# Swapping residues in an antibody against a helix-turn-helix protein

Target, a helix-turn-helix domain-containing protein from Agathobaculum: MQEGLGVRLRRLRISQGLKQSSVAKSVGVKNGTISAYENGIRTPSFVTLTKLAEVYGVSVDYLIGNEYKNETVFSHLHGWQREFVVEVANLLIHKYDR

Starting antibody Fv: VH: QVQLQQSGPGLVKPSGTLSLTCAVSGASISGFYVWSWVRQSPGRGLEWIGGIFADGSTNYSPSLKSRVTMSVDQPKNQFSLHLTSVTAADTAVYYCARFQDNNDYWGQGTLVTVSS VL: DIQLTQSPSSLSVSVGDRVTITCRASQAEDSESAWYQQKPGKAPKLLLYADDILYSGVPSRFSGSGSGTDFTLTISSLQPEDFATYYCQHDYDGLFFGGGTKVEIK

Folding the sequences together gives this model.
Amino acid sequence: MQEGLGVRLRRLRISQGLKQSSVAKSVGVKNGTISAYENGIRTPSFVTLTKLAEVYGVSVDYLIGNEYKNETVFSHLHGWQREFVVEVANLLIHKYDR
Amino acid sequence: QVQLQQSGPGLVKPSGTLSLTCAVSGASISGFYVWSWVRQSPGRGLEWIGGIFADGSTNYSPSLKSRVTMSVDQPKNQFSLHLTSVTAADTAVYYCARFQDNNDYWGQGTLVTVSS
Amino acid sequence: DIQLTQSPSSLSVSVGDRVTITCRASQAEDSESAWYQQKPGKAPKLLLYADDILYSGVPSRFSGSGSGTDFTLTISSLQPEDFATYYCQHDYDGLFFGGGTKVEIK
């Protein structure tokens, strides 16, 4: 059964004994935002996902899901790759425009 | 390019079930994204109905929870909304959407009228 | 249970005017806010997220701010394409929208 990101994020946080407020502080989002990700209200940006991966000590690939073990998933993720590239570009633009 | 294409009947009888399907192209339905439904009724603005992950886990608006179910058909790359026991108050434009912090995709909208 | 009170409900303004729309959340410990623009017959379009970050392709005349329960959208110099309805959006135990502010030509 393919697990949703929210369930995976909650399991990681609980397994490491972390509170939602602690993760929020480490990632740089408001307290309610971590709850929103875990409860299926919205999906984090790829920048925020990278920060979550760092906090939990896992790879971004692990957080994006086990579906990336499947060759079909990788071959059909043009949108995913494009979104990731755009997100990284926006981070760089934001950094140099300040 | 990610696109969300809606389908389903635009007319539903009172006490019936509203059923809509959203077909996703340009991306696979995966466990990473939450897949959502929102409606907009005349004069009331936008109302979130709920969201579903690819594993079937859901979160529904408390005001609609008793009448809402959602599902994912991963082979067809589609997700669906079912709202039971409809009344005239459920007449609205229904949107499917993929909400992300820095990016949204919305379906084209489907006007569903609840009428005899 | 969160309520978003958006004001004003409508504005009658001219091209070049500065427009400020406010949104008040009923509770203080919320996630970040977002703002959407909607034109008749179209799906809403994301303008700002994370309180004040412009979505890709949105002109710099749009800006946002948030403090506690109060959030604002500002259009520094209204352009003809900006006549639309604007919604604030905020997360809590769901995804909540304000009632909308219709910006019309005077």

The site centres on the target's G40–S45 loop, flanked by a hydrophobic patch (L5, F46, L49, I64), the N-terminus and the K30–Y37 stretch. Numbering is sequential along each chain, and residues not marked heavy or light are the target's.

All structures and outcomes here are computed predictions, untested by experiment. Each mutant is compared with the working design, the best one so far.

## Mutant 1

Problem: What does V to L at heavy position 34, in CDR-H1, do?

Solution: The swap is predicted to destabilize the complex greatly and is dropped. Valine rests against G40 and R42 and makes a backbone hydrogen bond to T43. With leucine, the model cannot place the antibody reliably, perhaps because the longer side chain does not fit.

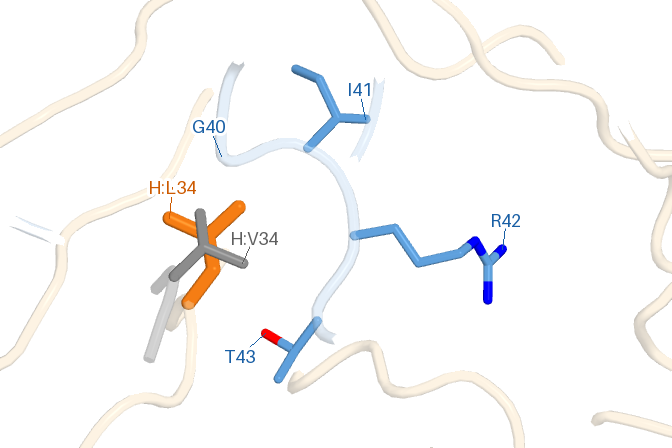
Heavy V34L near G40, I41, R42 and T43, with the old side chain gray, the new one orange and target residues blue. Here and below, any dashes link polar atoms that lie close in one sampled model; only those that persist from model to model count as bonds in the text.

## Mutant 2

Problem: How does F to K at heavy position 99, in CDR-H3, fare?

Solution: Predicted stability is essentially unchanged, so F stays. Lysine loses the ring's contact with R42 but keeps the backbone hydrogen bond to T43, which may be this position's main contribution.

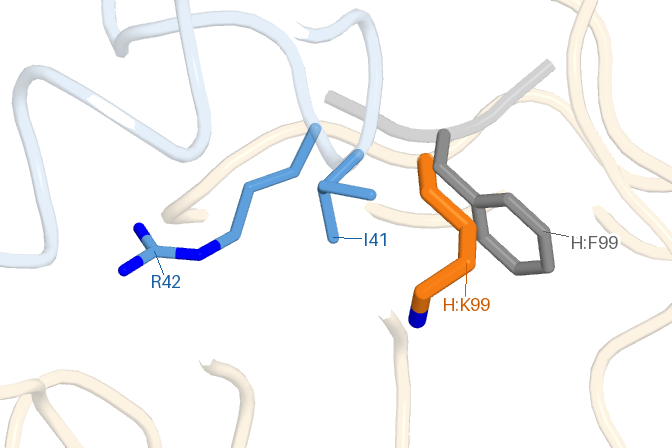
Heavy F99K near I41 and R42.

## Mutant 3

Problem: What follows from F to S at heavy position 53 (CDR-H2) with L to V at light position 95 (CDR-L3)?

Solution: The pair is predicted to destabilize the complex and is discarded. The phenylalanine covers G4, G6 and G40, whose lack of side chains lets a ring lie close, while serine makes no lasting contact. Valine only grazes I41, which leucine sits against. Either loss could be responsible.

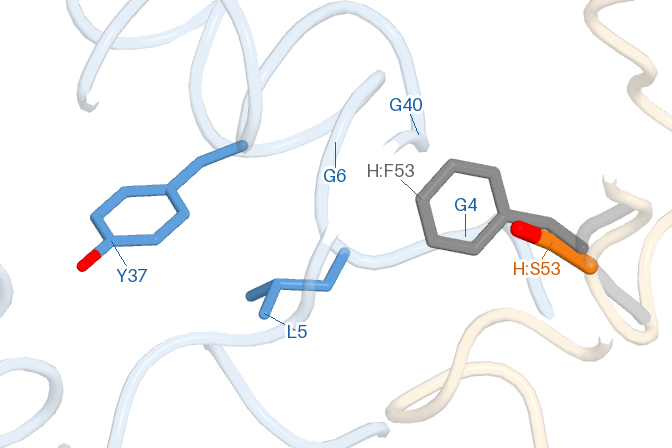
Heavy F53S near G4, L5, G6 and G40.

## Mutant 4

Problem: What about S to T at heavy position 30 (CDR-H1) with Q to N at heavy position 100 (CDR-H3)?

Solution: Together they are predicted to destabilize the complex, and neither is kept. Threonine loses serine's contact with E67. Asparagine retains a hydrogen bond to P44's backbone and adds bonding to T43, but lacks glutamine's packing against T43 and S45. Heavy V34 also loses its bond to T43. The swaps' effects cannot be separated.

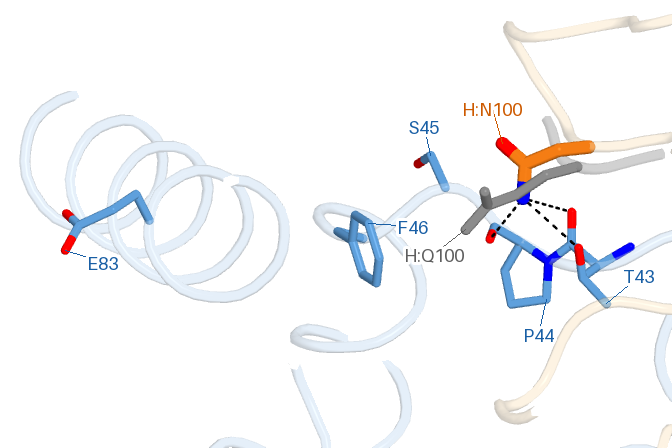
Heavy Q100N near T43, P44 and S45.

## Mutant 5

Problem: What does Q to S at heavy position 100 do alone?

Solution: Destabilization is predicted, so Q stays. Serine bonds to T43's backbone instead of P44's and no longer lies against T43 and S45. Glutamine's length probably lets it pack and hydrogen-bond at once.

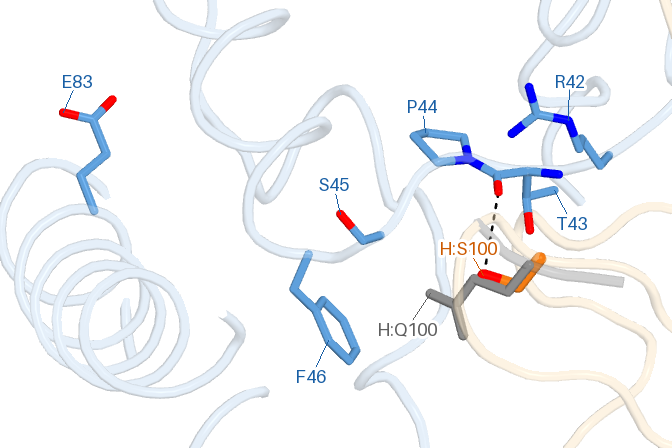
Heavy Q100S near T43, P44 and S45.

## Mutant 6

Problem: How does S to D at heavy position 57, in CDR-H2, fare?

Solution: The model predicts a similarly stable complex, and the swap is not adopted. Serine just brushes V7, whereas aspartate meets E3 and G4 and hydrogen-bonds to G4's backbone. Placing an acid beside E3 may offset that gain.

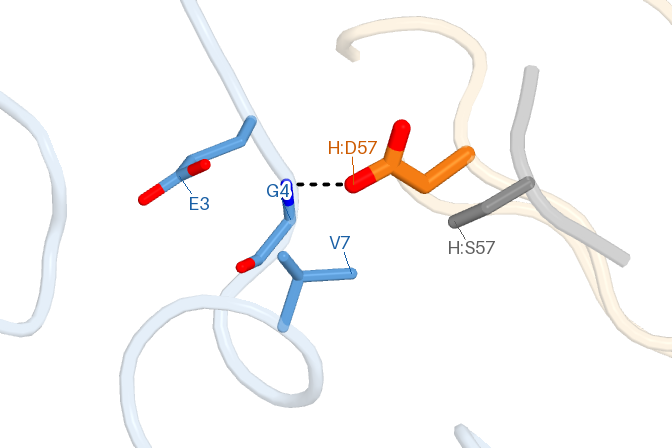
Heavy S57D near E3, G4 and V7.

## Mutant 7

Problem: What follows from Y to F at heavy position 33 (CDR-H1) with D to N at light position 93 (CDR-L3)?

Solution: This pair is predicted to stabilize the complex and joins the working design. Either ring rests on T43, and light position 93 stays marginal to I41. Heavy G31 and D55 gain backbone hydrogen bonds to Q2. Removing a hydroxyl or a charge might ease burial, but the local contacts do not explain the gain, and neither swap is tested alone.

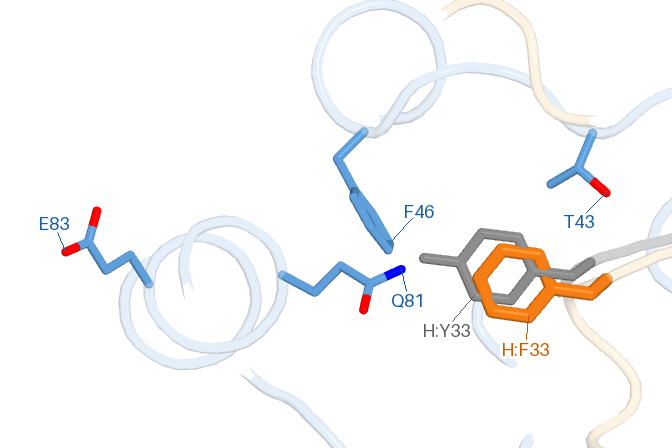
Heavy Y33F near T43, F46, Q81 and E83.

## Mutant 8

Problem: What does V to F at heavy position 34 do?

Solution: Strong destabilization is predicted, and V remains. The ring touches G40 but loses valine's contact with R42 and backbone bond to T43. Leucine and phenylalanine both fare badly, suggesting little room beside the target loop.

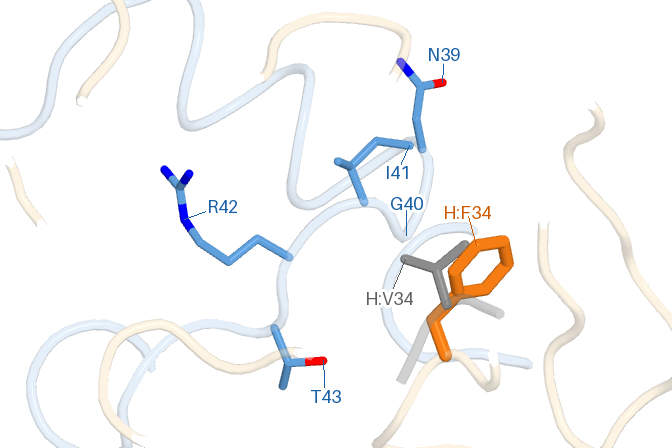
Heavy V34F near G40, R42 and T43.

## Mutant 9

Problem: How does D to E at light position 30, in CDR-L1, fare?

Solution: No real change in stability is predicted, so D stays. Aspartate touches K30 and hydrogen-bonds with N31 and G32, while glutamate makes only backbone bonds, with G32 and T33. Meanwhile, R42 gains a hydrogen bond from light Q89 and loses a salt bridge with heavy D101. These changes may roughly cancel.

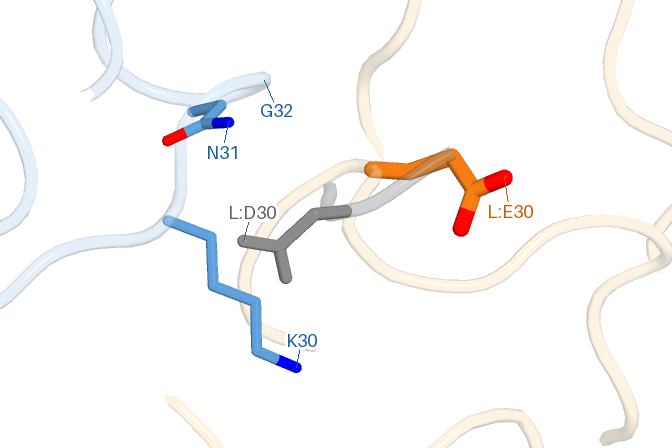
Light D30E near K30, N31 and G32.

## Mutant 10

Problem: What about G to R at heavy position 26, in CDR-H1?

Solution: The swap is predicted to be neutral and is left out. Glycine skims H78 and arginine skims G79, so the position is probably too peripheral to matter.

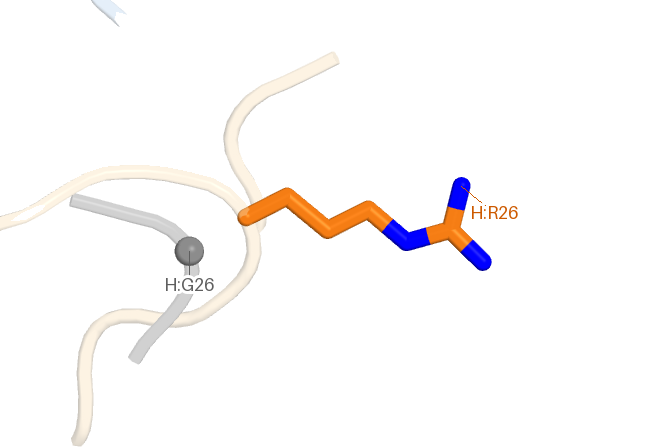
Heavy G26R, with no target residue near enough to draw.

## Mutant 11

Problem: What does N to T at heavy position 102, in CDR-H3, do?

Solution: It is predicted to destabilize the complex sharply and is rejected. Asparagine sits against S45, which threonine scarcely reaches, and heavy G31 and D55 lose their bonds to Q2. Threonine's branch near the backbone may distort CDR-H3, though the contacts hardly account for so large an effect.

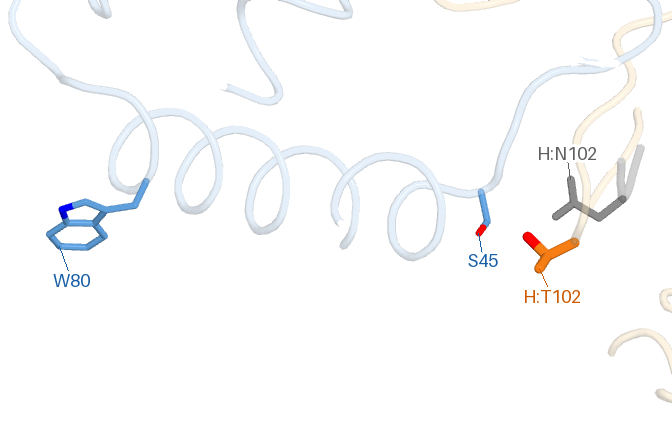
Heavy N102T near S45 and W80.

## Mutant 12

Problem: How does Q to S at heavy position 100 fare in the current working design?

Solution: Here it is predicted to destabilize the complex severely, so Q stays. Serine touches T43 but again loses the hydrogen bond to P44's backbone, supporting the idea that reach matters.

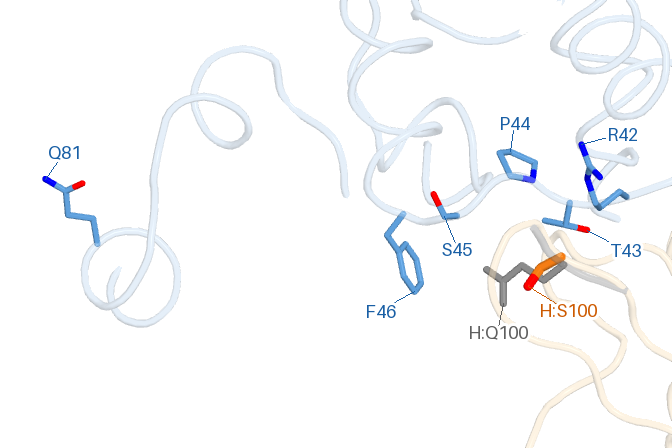
Heavy Q100S near R42, T43, P44 and S45.

## Mutant 13

Problem: What follows from F to S at heavy position 53 with F to I at heavy position 99?

Solution: The combination is predicted to destabilize the complex and is dropped. Serine gives up G4, L5, G6 and G40, and heavy G31 loses its bonds to Q2 and L5. Isoleucine, like lysine earlier, loses R42 but keeps the T43 backbone bond. Since lysine is tolerated, position 53 is the likelier cause, although it is never changed alone.

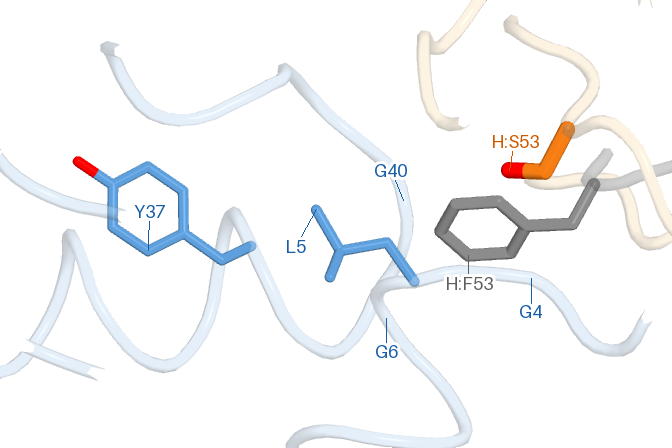
Heavy F53S near G4, L5, G6 and G40.

## Mutant 14

Problem: What does D to A at light position 91, in CDR-L3, do?

Solution: Alanine is predicted to stabilize the complex and enters the working design. Aspartate lies against A36, I41 and R42 and forms a salt bridge with R42, while alanine only brushes them. Heavy D101 also pairs with R42, so burying another acid may cost more in lost hydration than it returns.

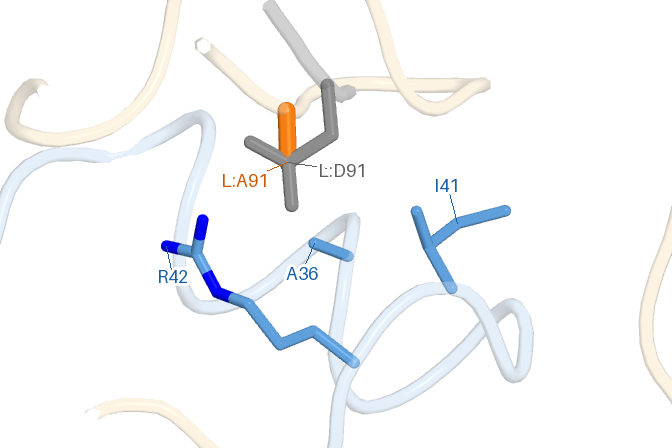
Light D91A near A36, I41 and R42.

## Mutant 15

Problem: How does D to Y at heavy position 101, in CDR-H3, fare?

Solution: A large destabilization is predicted, and D stays. Tyrosine keeps the T43 backbone bond and reaches the target's R98, but loses the R42 salt bridge and Y37 hydrogen bond. Heavy Q100 also loses its bond to P44. A small acid appears to suit this spot far better than a bulky ring.

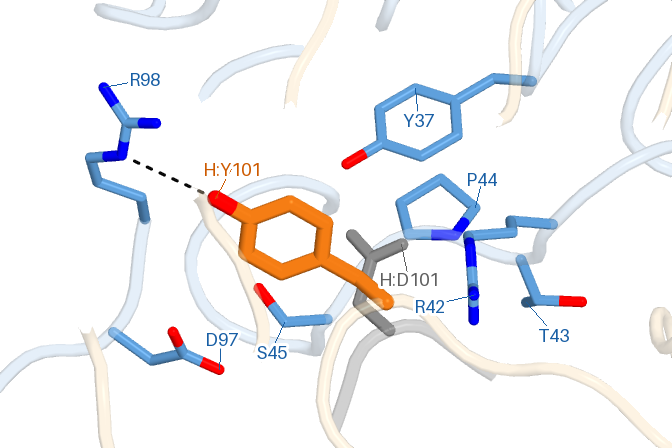
Heavy D101Y near Y37, R42, P44 and the target's R98.

## Mutant 16

Problem: What does T in place of D do, the swap D to T at light position 30?

Solution: It is predicted to stabilize the complex and is kept. In this background, both residues only graze K30, G32 and T33, so contacts do not explain the gain. Since glutamate earlier makes no difference, shedding the charge may be what helps.

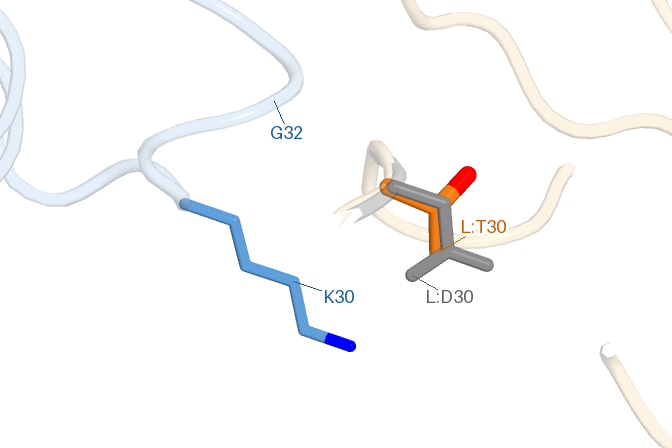
Light D30T near K30 and G32.

## The resulting design

The best design carries heavy Y33F and light D30T, D91A and D93N. Its complex is confidently modelled and predicted to be far more stable than the starting one.

Final sequences: VH: QVQLQQSGPGLVKPSGTLSLTCAVSGASISGFFVWSWVRQSPGRGLEWIGGIFADGSTNYSPSLKSRVTMSVDQPKNQFSLHLTSVTAADTAVYYCARFQDNNDYWGQGTLVTVSS VL: DIQLTQSPSSLSVSVGDRVTITCRASQAETSESAWYQQKPGKAPKLLLYADDILYSGVPSRFSGSGSGTDFTLTISSLQPEDFATYYCQHAYNGLFFGGGTKVEIK

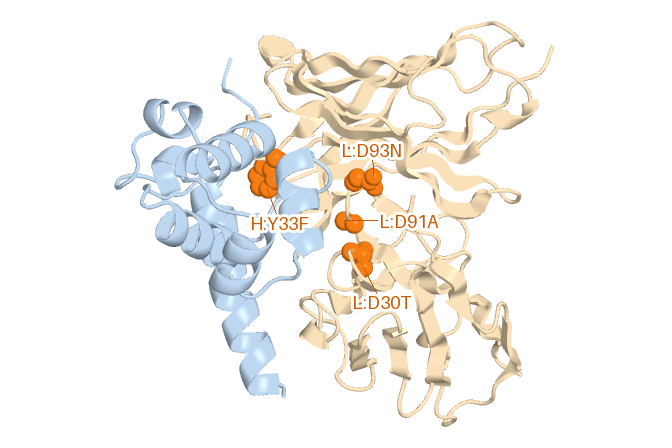
The whole final complex, with the target pale blue, the antibody pale orange and side chains that differ from the start as orange spheres.

## What this target wants

The predictions favor a close fit along the G40–S45 loop: compact V at heavy 34, backbone bonding to T43 from heavy 99 and 101, long polar Q at heavy 100 reaching P44, and N at heavy 102 against S45. Heavy 101 favors a small acid that pairs with R42 and hydrogen-bonds to Y37.

Around that loop, the model places aromatic rings at heavy 32 on the hydrophobic patch, heavy 33 against T43 and F46, and heavy 53 over the glycines, with light L95 against I41. None of these is changed alone, so their individual worth is less certain.

On the light chain, the predictions favor small, uncharged residues at positions 30 and 91, even at the cost of a salt bridge. They argue against bulk at heavy 34, shortening heavy 100, tyrosine at heavy 101 and threonine at heavy 102.